# A minibinder for a DUF2384 protein, side chain by side chain

Our target is a DUF2384 domain-containing protein from Rhodocyclales. The site we are looking at combines two helical stretches with neighbouring loops.

Here is the target: MPSRKALHSVQEPAAAYSVAEGGGASVLAYLHAGSALERDHMVRGGFEPASLDAFASRFSRSGRSLAQLLGVAPATYDRRVREGKPLSQDDSDRIARLIEAERAAIRVFGDEDAARQWLASPVPVLEGAVPISLLATTPGHQAVMNALRRIMAGTAA

And here is our starting minibinder, 63 residues long: MFEFMVKLLAKKLDISEEEAEIYAEPAYLIFVYLYKKAGFSVEDSEETRKRIEKFVRKLLGGD

Predicted starting complex, target first:
Amino acid sequence: MPSRKALHSVQEPAAAYSVAEGGGASVLAYLHAGSALERDHMVRGGFEPASLDAFASRFSRSGRSLAQLLGVAPATYDRRVREGKPLSQDDSDRIARLIEAERAAIRVFGDEDAARQWLASPVPVLEGAVPISLLATTPGHQAVMNALRRIMAGTAA
Amino acid sequence: MFEFMVKLLAKKLDISEEEAEIYAEPAYLIFVYLYKKAGFSVEDSEETRKRIEKFVRKLLGGD
Repeated sequence: MPSRKALHSVQEPAAAYSVAEGGGASVLAYLHAGSALERDHMVRGGFEPASLDAFASRFSRSGRSLAQLLGVAPATYDRRVREGKPLSQDDSDRIARLIEAERAAIRVFGDEDAARQWLASPVPVLEGAVPISLLATTPGHQAVMNALRRIMAGTAA
Repeated sequence: MFEFMVKLLAKKLDISEEEAEIYAEPAYLIFVYLYKKAGFSVEDSEETRKRIEKFVRKLLGGD
């Protein structure tokens, strides 16, 4: 009687959209998710490390290197890859914060490449921090979003 | 125009020009990309200098 296994399968439309080999969510599926609850589900289940590679190439980095900037220990990342497991909920939440910050930066700069360059470079109003590195924590994420709001306000004025 | 941005950032942030280059490199790449895409010249001119000043002011939070 595999009823616990069946519970996992009951949400098959969202899980099938993820297309993950190890049972985790795809970063691409997160980008296309239709609701905050669907995005929450994906983060709780964790992202497949392989799905991060395609997203990270936007920043001219491997998934491993991007995760390291977000505060994911390389040994932890390598263990998840080796074991065929998704990243943890906490590490996947850092990736989700980067996705949301990228969306905000694209709105501010009106350009994907400019947004990514800003996110990946030291920024004076953040005391020289690289915005991606600040996304490892909730307060850091808030600082990045505040900086973007201030740039947007200057543009609108 | 890069050197102009370096000097401007050094002055606004009250740091050396050597330190300001760290910030100017990415900022100048963003500036050139956005302004060439919008059809503006980035050659050394009084107009380009004014555009750089406005861009730097926006990046620093509207100073």

Every structure here is predicted, and every binding outcome is inferred from those structures, with nothing measured. Each step makes substitutions in the binder, working from the best design so far.

## The proline loop and the F109 patch

Step 1 is L60F+G61W. Binder L60, on helix 3, rests against target P124, while G61 just grazes target V125 and R150. This variant may well bind less tightly than the start, the prediction says. It has no reliable placement, so crowding by the added rings is only a guess.

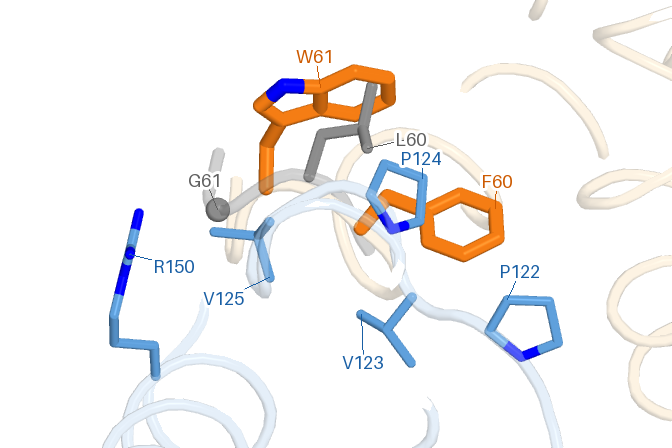
L60F+G61W near target P124, V125 and R150, with old side chains gray, new ones orange and target residues blue. Dashes in these pictures mark polar contacts in a single prediction; only those that persist from model to model count as bonds in the text.

Step 2 is Y23I+L59V. Y23, on binder helix 2, covers the target loop at P122, V123, P124 and G128; L59 meets target F109. Predicted affinity falls sharply, and the model finds no convincing pose. Both side chains shrink, which probably sacrifices buried surface.

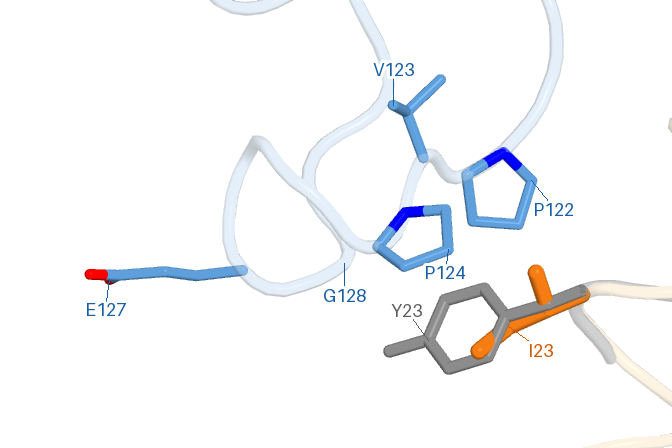
Y23I, overlaid on the earlier pose, beside target P122, V123 and P124.

Step 3 is Y35S+K58M. Y35 has no consistent partner, and K58 lies against target G154 and T155. Modelled binding appears enhanced, so we keep both. M58 reaches target F109, I151 and T155, while binder K37 gains packing on target D111 and a hydrogen bond to the G110 backbone. Methionine plausibly suits its greasy patch better than a charge does, though Y35S may contribute.

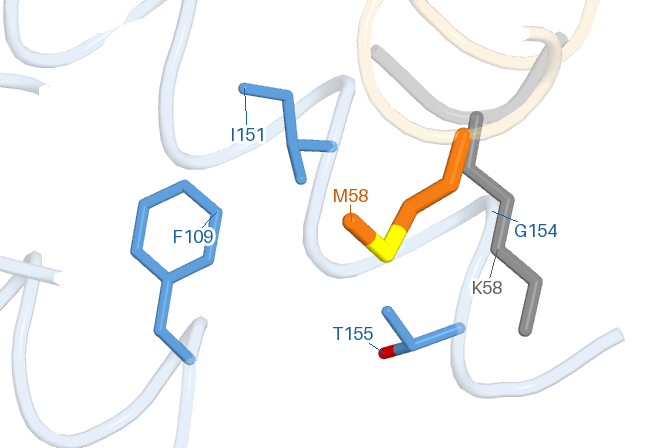
K58M among target F109, I151, G154 and T155.

Step 4, Y23T+K37Y, changes the tyrosine on the target loop and the lysine at target G110 and D111. The prediction puts it far below the best design so far, with no trustworthy pose. Losing either the ring at 23 or the charge at 37 could be responsible.

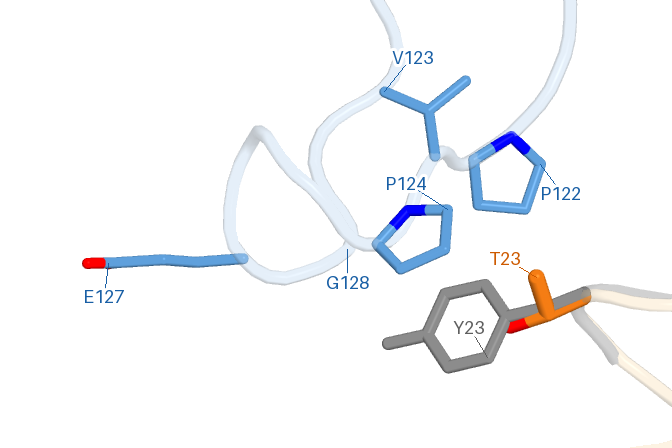
Y23T, superimposed on the earlier pose, near target P122, P124 and G128.

## The W118 helix and its acidic end

Step 5 is I30M+M58I. I30 sits among target F109, A114, Q117 and W118; M58 touches target F109, I151 and T155. The pair seems to strongly disfavor the modelled complex. No clear pose emerges, but since both positions stay hydrophobic, shape may be what matters.

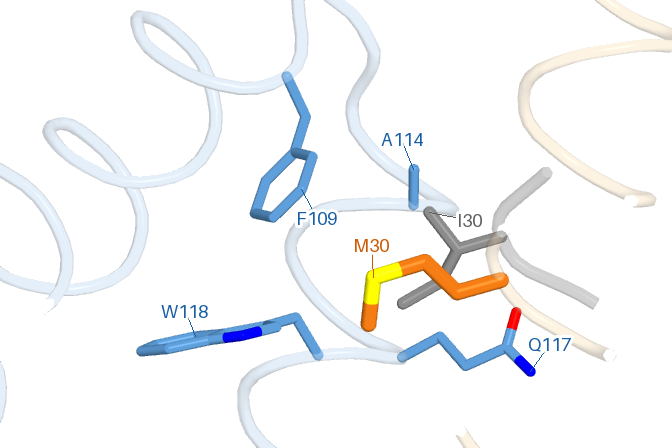
I30M beside target F109, A114, Q117 and W118.

Step 6 is Y33I+K37H. Y33 lies along target D113, A114 and Q117, and K37 holds target G110 and D111. We can expect tighter binding from this variant, and both substitutions carry forward. I33 retains D113 and A114, while H37 only brushes the lysine's partners. These sparser contacts don't explain the gain.

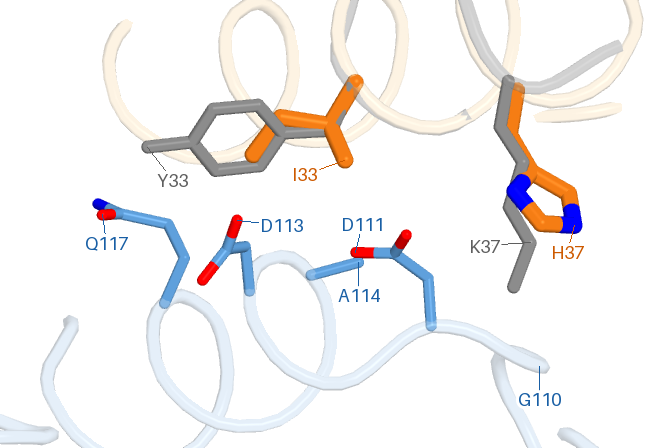
Y33I+K37H near target G110, D111, D113 and A114.

Step 7 is H37K+F40E. H37 skims target G110 and D111, and F40, in a binder loop, has no regular partner. Predicted affinity improves, and we keep both. K37 regains its backbone hydrogen bond and packing, and forms a salt bridge with D111. That charge pairing is a likely reason, although E40, still without a partner, could act indirectly.

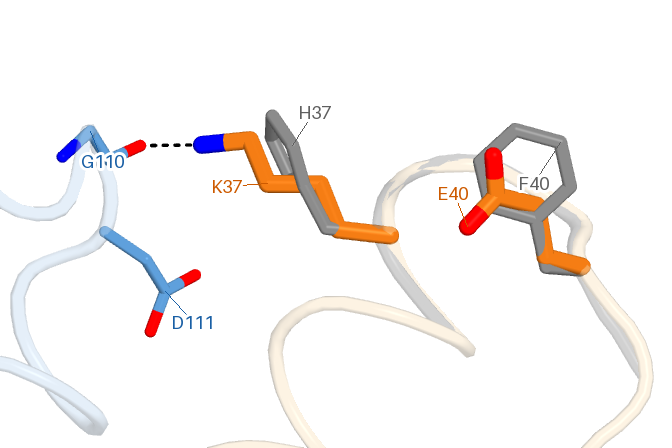
H37K+F40E with target G110 and D111.

Step 8 is P26Q+L29Y. P26 touches target S121, and L29 touches target Q117. Computed binding appears greatly diminished. Yet both contacts survive, and Q26 adds Q117, so the contacts offer no explanation. Perhaps proline helps set the shape of helix 2.

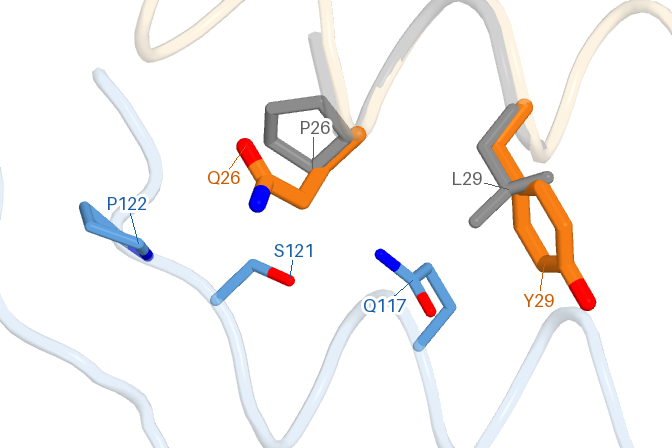
P26Q+L29Y beside target Q117, S121 and P122.

Step 9 is I30H+K37R. I30 now nestles against target F109, Q117 and W118, while K37 pairs with target D111. The prediction places this far below the best design so far, without a dependable pose. Arginine keeps the charge, so we might suspect the polar histidine in an aromatic patch, but we cannot separate them.

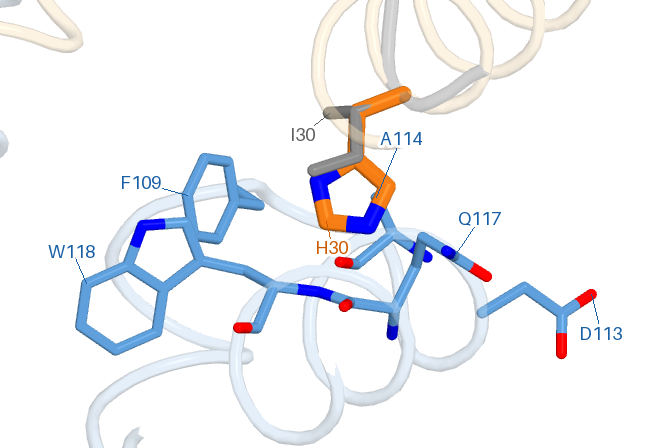
I30H, overlaid on the earlier pose, among target F109, Q117 and W118.

## Across the face, from P124 to T155

Step 10 is L13E+L34M. L13, on binder helix 1, touches target P124; L34 meets target F109 and A114. This variant is predicted to bind less tightly. E13 stays on P124, M34 loses A114, and binder L60 loses target V125, though M58 picks up F109. A carboxylate against a nonpolar proline ring may be costly.

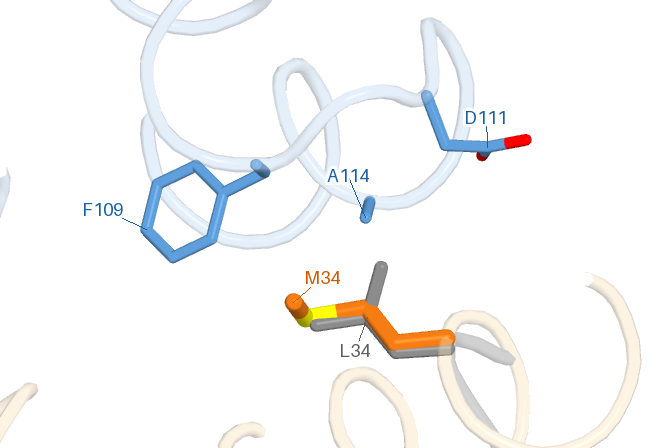
L34M near target F109, D111 and A114.

Step 11 is Y23I+M58W. Y23 spans the target's proline loop, and M58 rests on target I151 and T155. Computed affinity drops steeply. W58 packs against target F109, I151 and G154, with hydrogen bonds to T155 and the I151 backbone. But I23 keeps only P124, and L60 leaves V125. The losses at the loop may outweigh anything tryptophan adds.

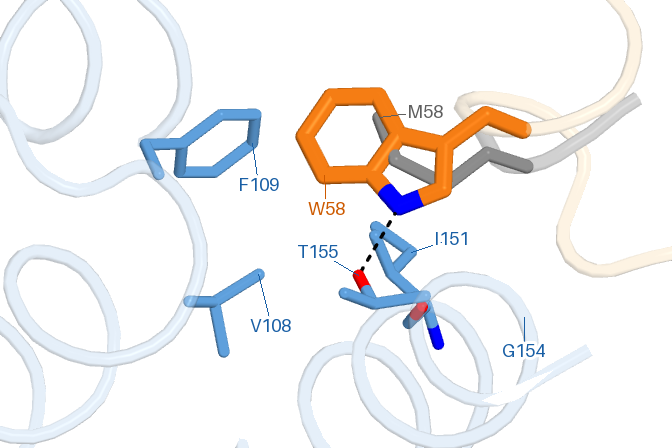
M58W among target F109, I151, G154 and T155.

Step 12, I33Y+M58K, restores two starting residues. I33 touches target D113 and A114, and M58 touches target I151 and T155. Binding appears diminished in the model. Those contacts all persist, and Y33 adds target Q117, so lost contact isn't the explanation. Lysine's charge may be less welcome beside I151.

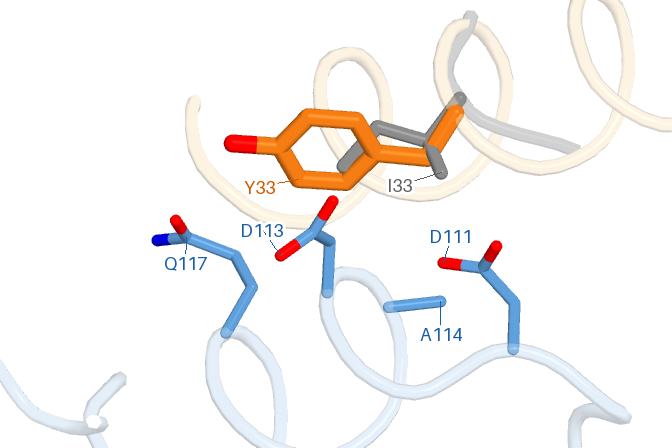
I33Y beside target D113, A114 and Q117.

Step 13 is Y23S+D63N, changing the tyrosine over the target loop and a terminal aspartate that grazes target R150. The prediction ranks it far below the best design so far. S23 reaches only target P124, N63 has no lasting contact, and L60 loses target V125. Serine is probably too small to cover the loop.

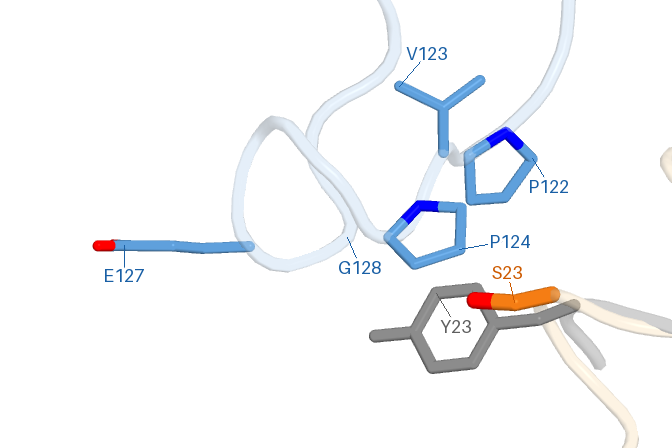
Y23S near target P122, V123, P124 and G128.

Step 14, Y23L+L29H, alters that same tyrosine and the leucine on target Q117. The pair is predicted to disfavor complex formation. L23 keeps target P122 and P124, and H29 keeps Q117, but binder L13, L34 and L60 lose target P124, F109 and V125, respectively. Leucine may be a partial stand-in for the ring.

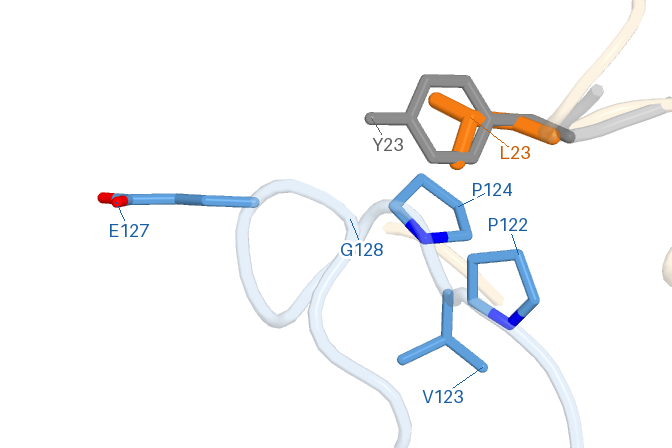
Y23L beside target P122, V123 and P124.

Step 15 is I30Y+G61Y. I30 fits against target F109, Q117 and W118, while G61 scarcely reaches target R150. We would expect this variant to bind far less tightly. Its placement is uncertain, and one possibility is that tyrosine overfills the space at 30.

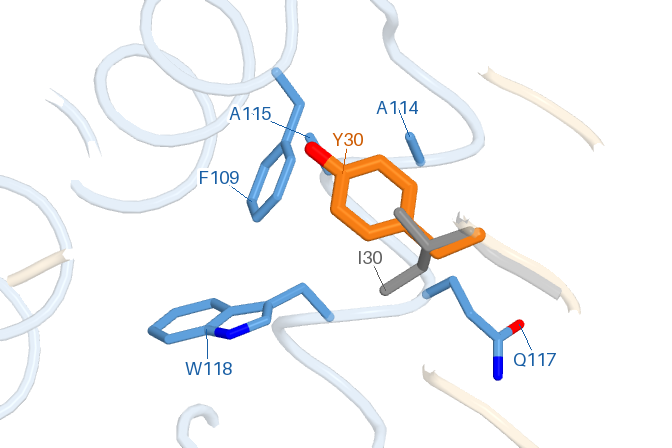
I30Y, superimposed on the earlier pose, among target F109, A114 and W118.

Step 16 is Y23W+I33L. Y23 lies over the target loop, and I33 against target D113 and A114. Predicted affinity weakens greatly. Both replacements keep their partners, and only the contact from L60 to target V125 goes, which hardly explains so large a fall. The bigger ring may shift the fit.

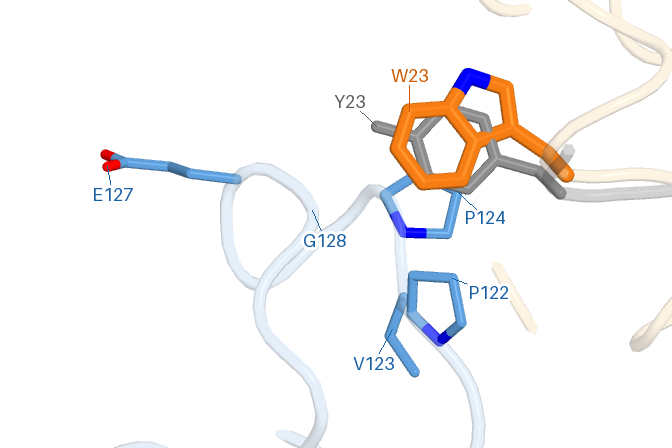
Y23W near target P122, V123, P124 and G128.

Step 17, Y23W+I33H, changes the same residues, with the same partners. Modelled binding again appears much diminished. W23 covers the loop, while H33 packs on target D111 and D113 and hydrogen-bonds to D111. The contacts leave this unexplained; tryptophan, shared with step 16, is a suspect, but is never tested alone.

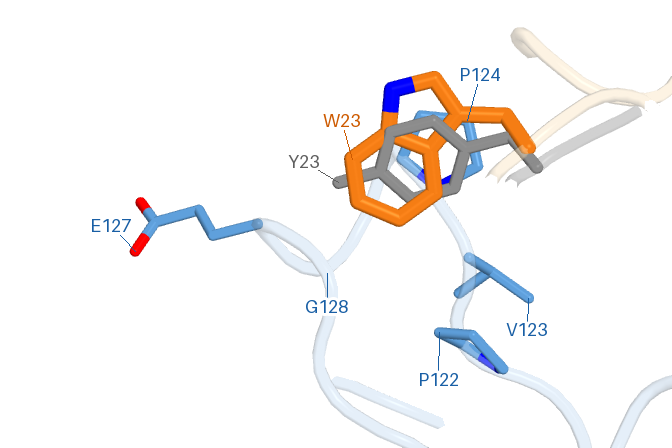
Y23W beside target P122, P124, E127 and G128.

## The whole interface

Our overall best comes from step 7. It carries Y33I+Y35S+F40E+K58M, has a confidently modelled interface, and is predicted to bind far better than the start.

Here is its sequence: MFEFMVKLLAKKLDISEEEAEIYAEPAYLIFVILSKKAGESVEDSEETRKRIEKFVRMLLGGD

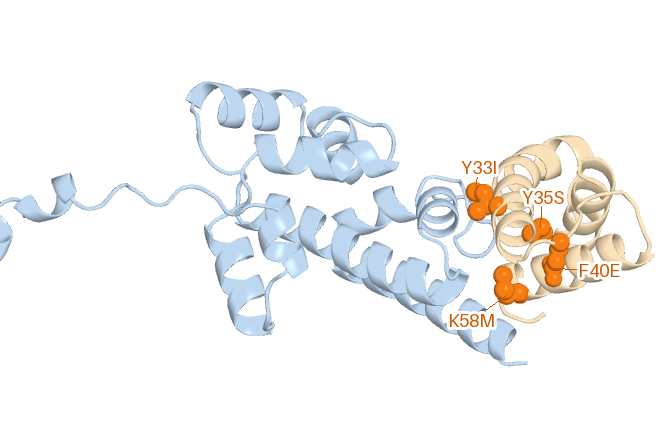
The final complex, target pale blue and binder pale orange, with side chains that differ from the start as orange spheres.

So what does this target want? Remember that the substitutions come in pairs, so each preference is an inference. At the target's proline loop, the predictions favor tyrosine at binder position 23, supported by nonpolar L13, I22, P26 and L60. Around target F109, Q117 and W118, they favor aliphatic side chains: binder I30, flanked by L29, I33, L34 and L59. They also favor lysine at 37, facing target G110 and D111, and methionine at 58, against target I151 and T155.

They argue against shrinking or enlarging Y23, putting a ring or a longer chain at 30, placing charge at 13 or 58, and adding aromatic bulk at 60 and 61. On this surface, a side chain's shape and chemistry seem a better guide than how many neighbours it touches.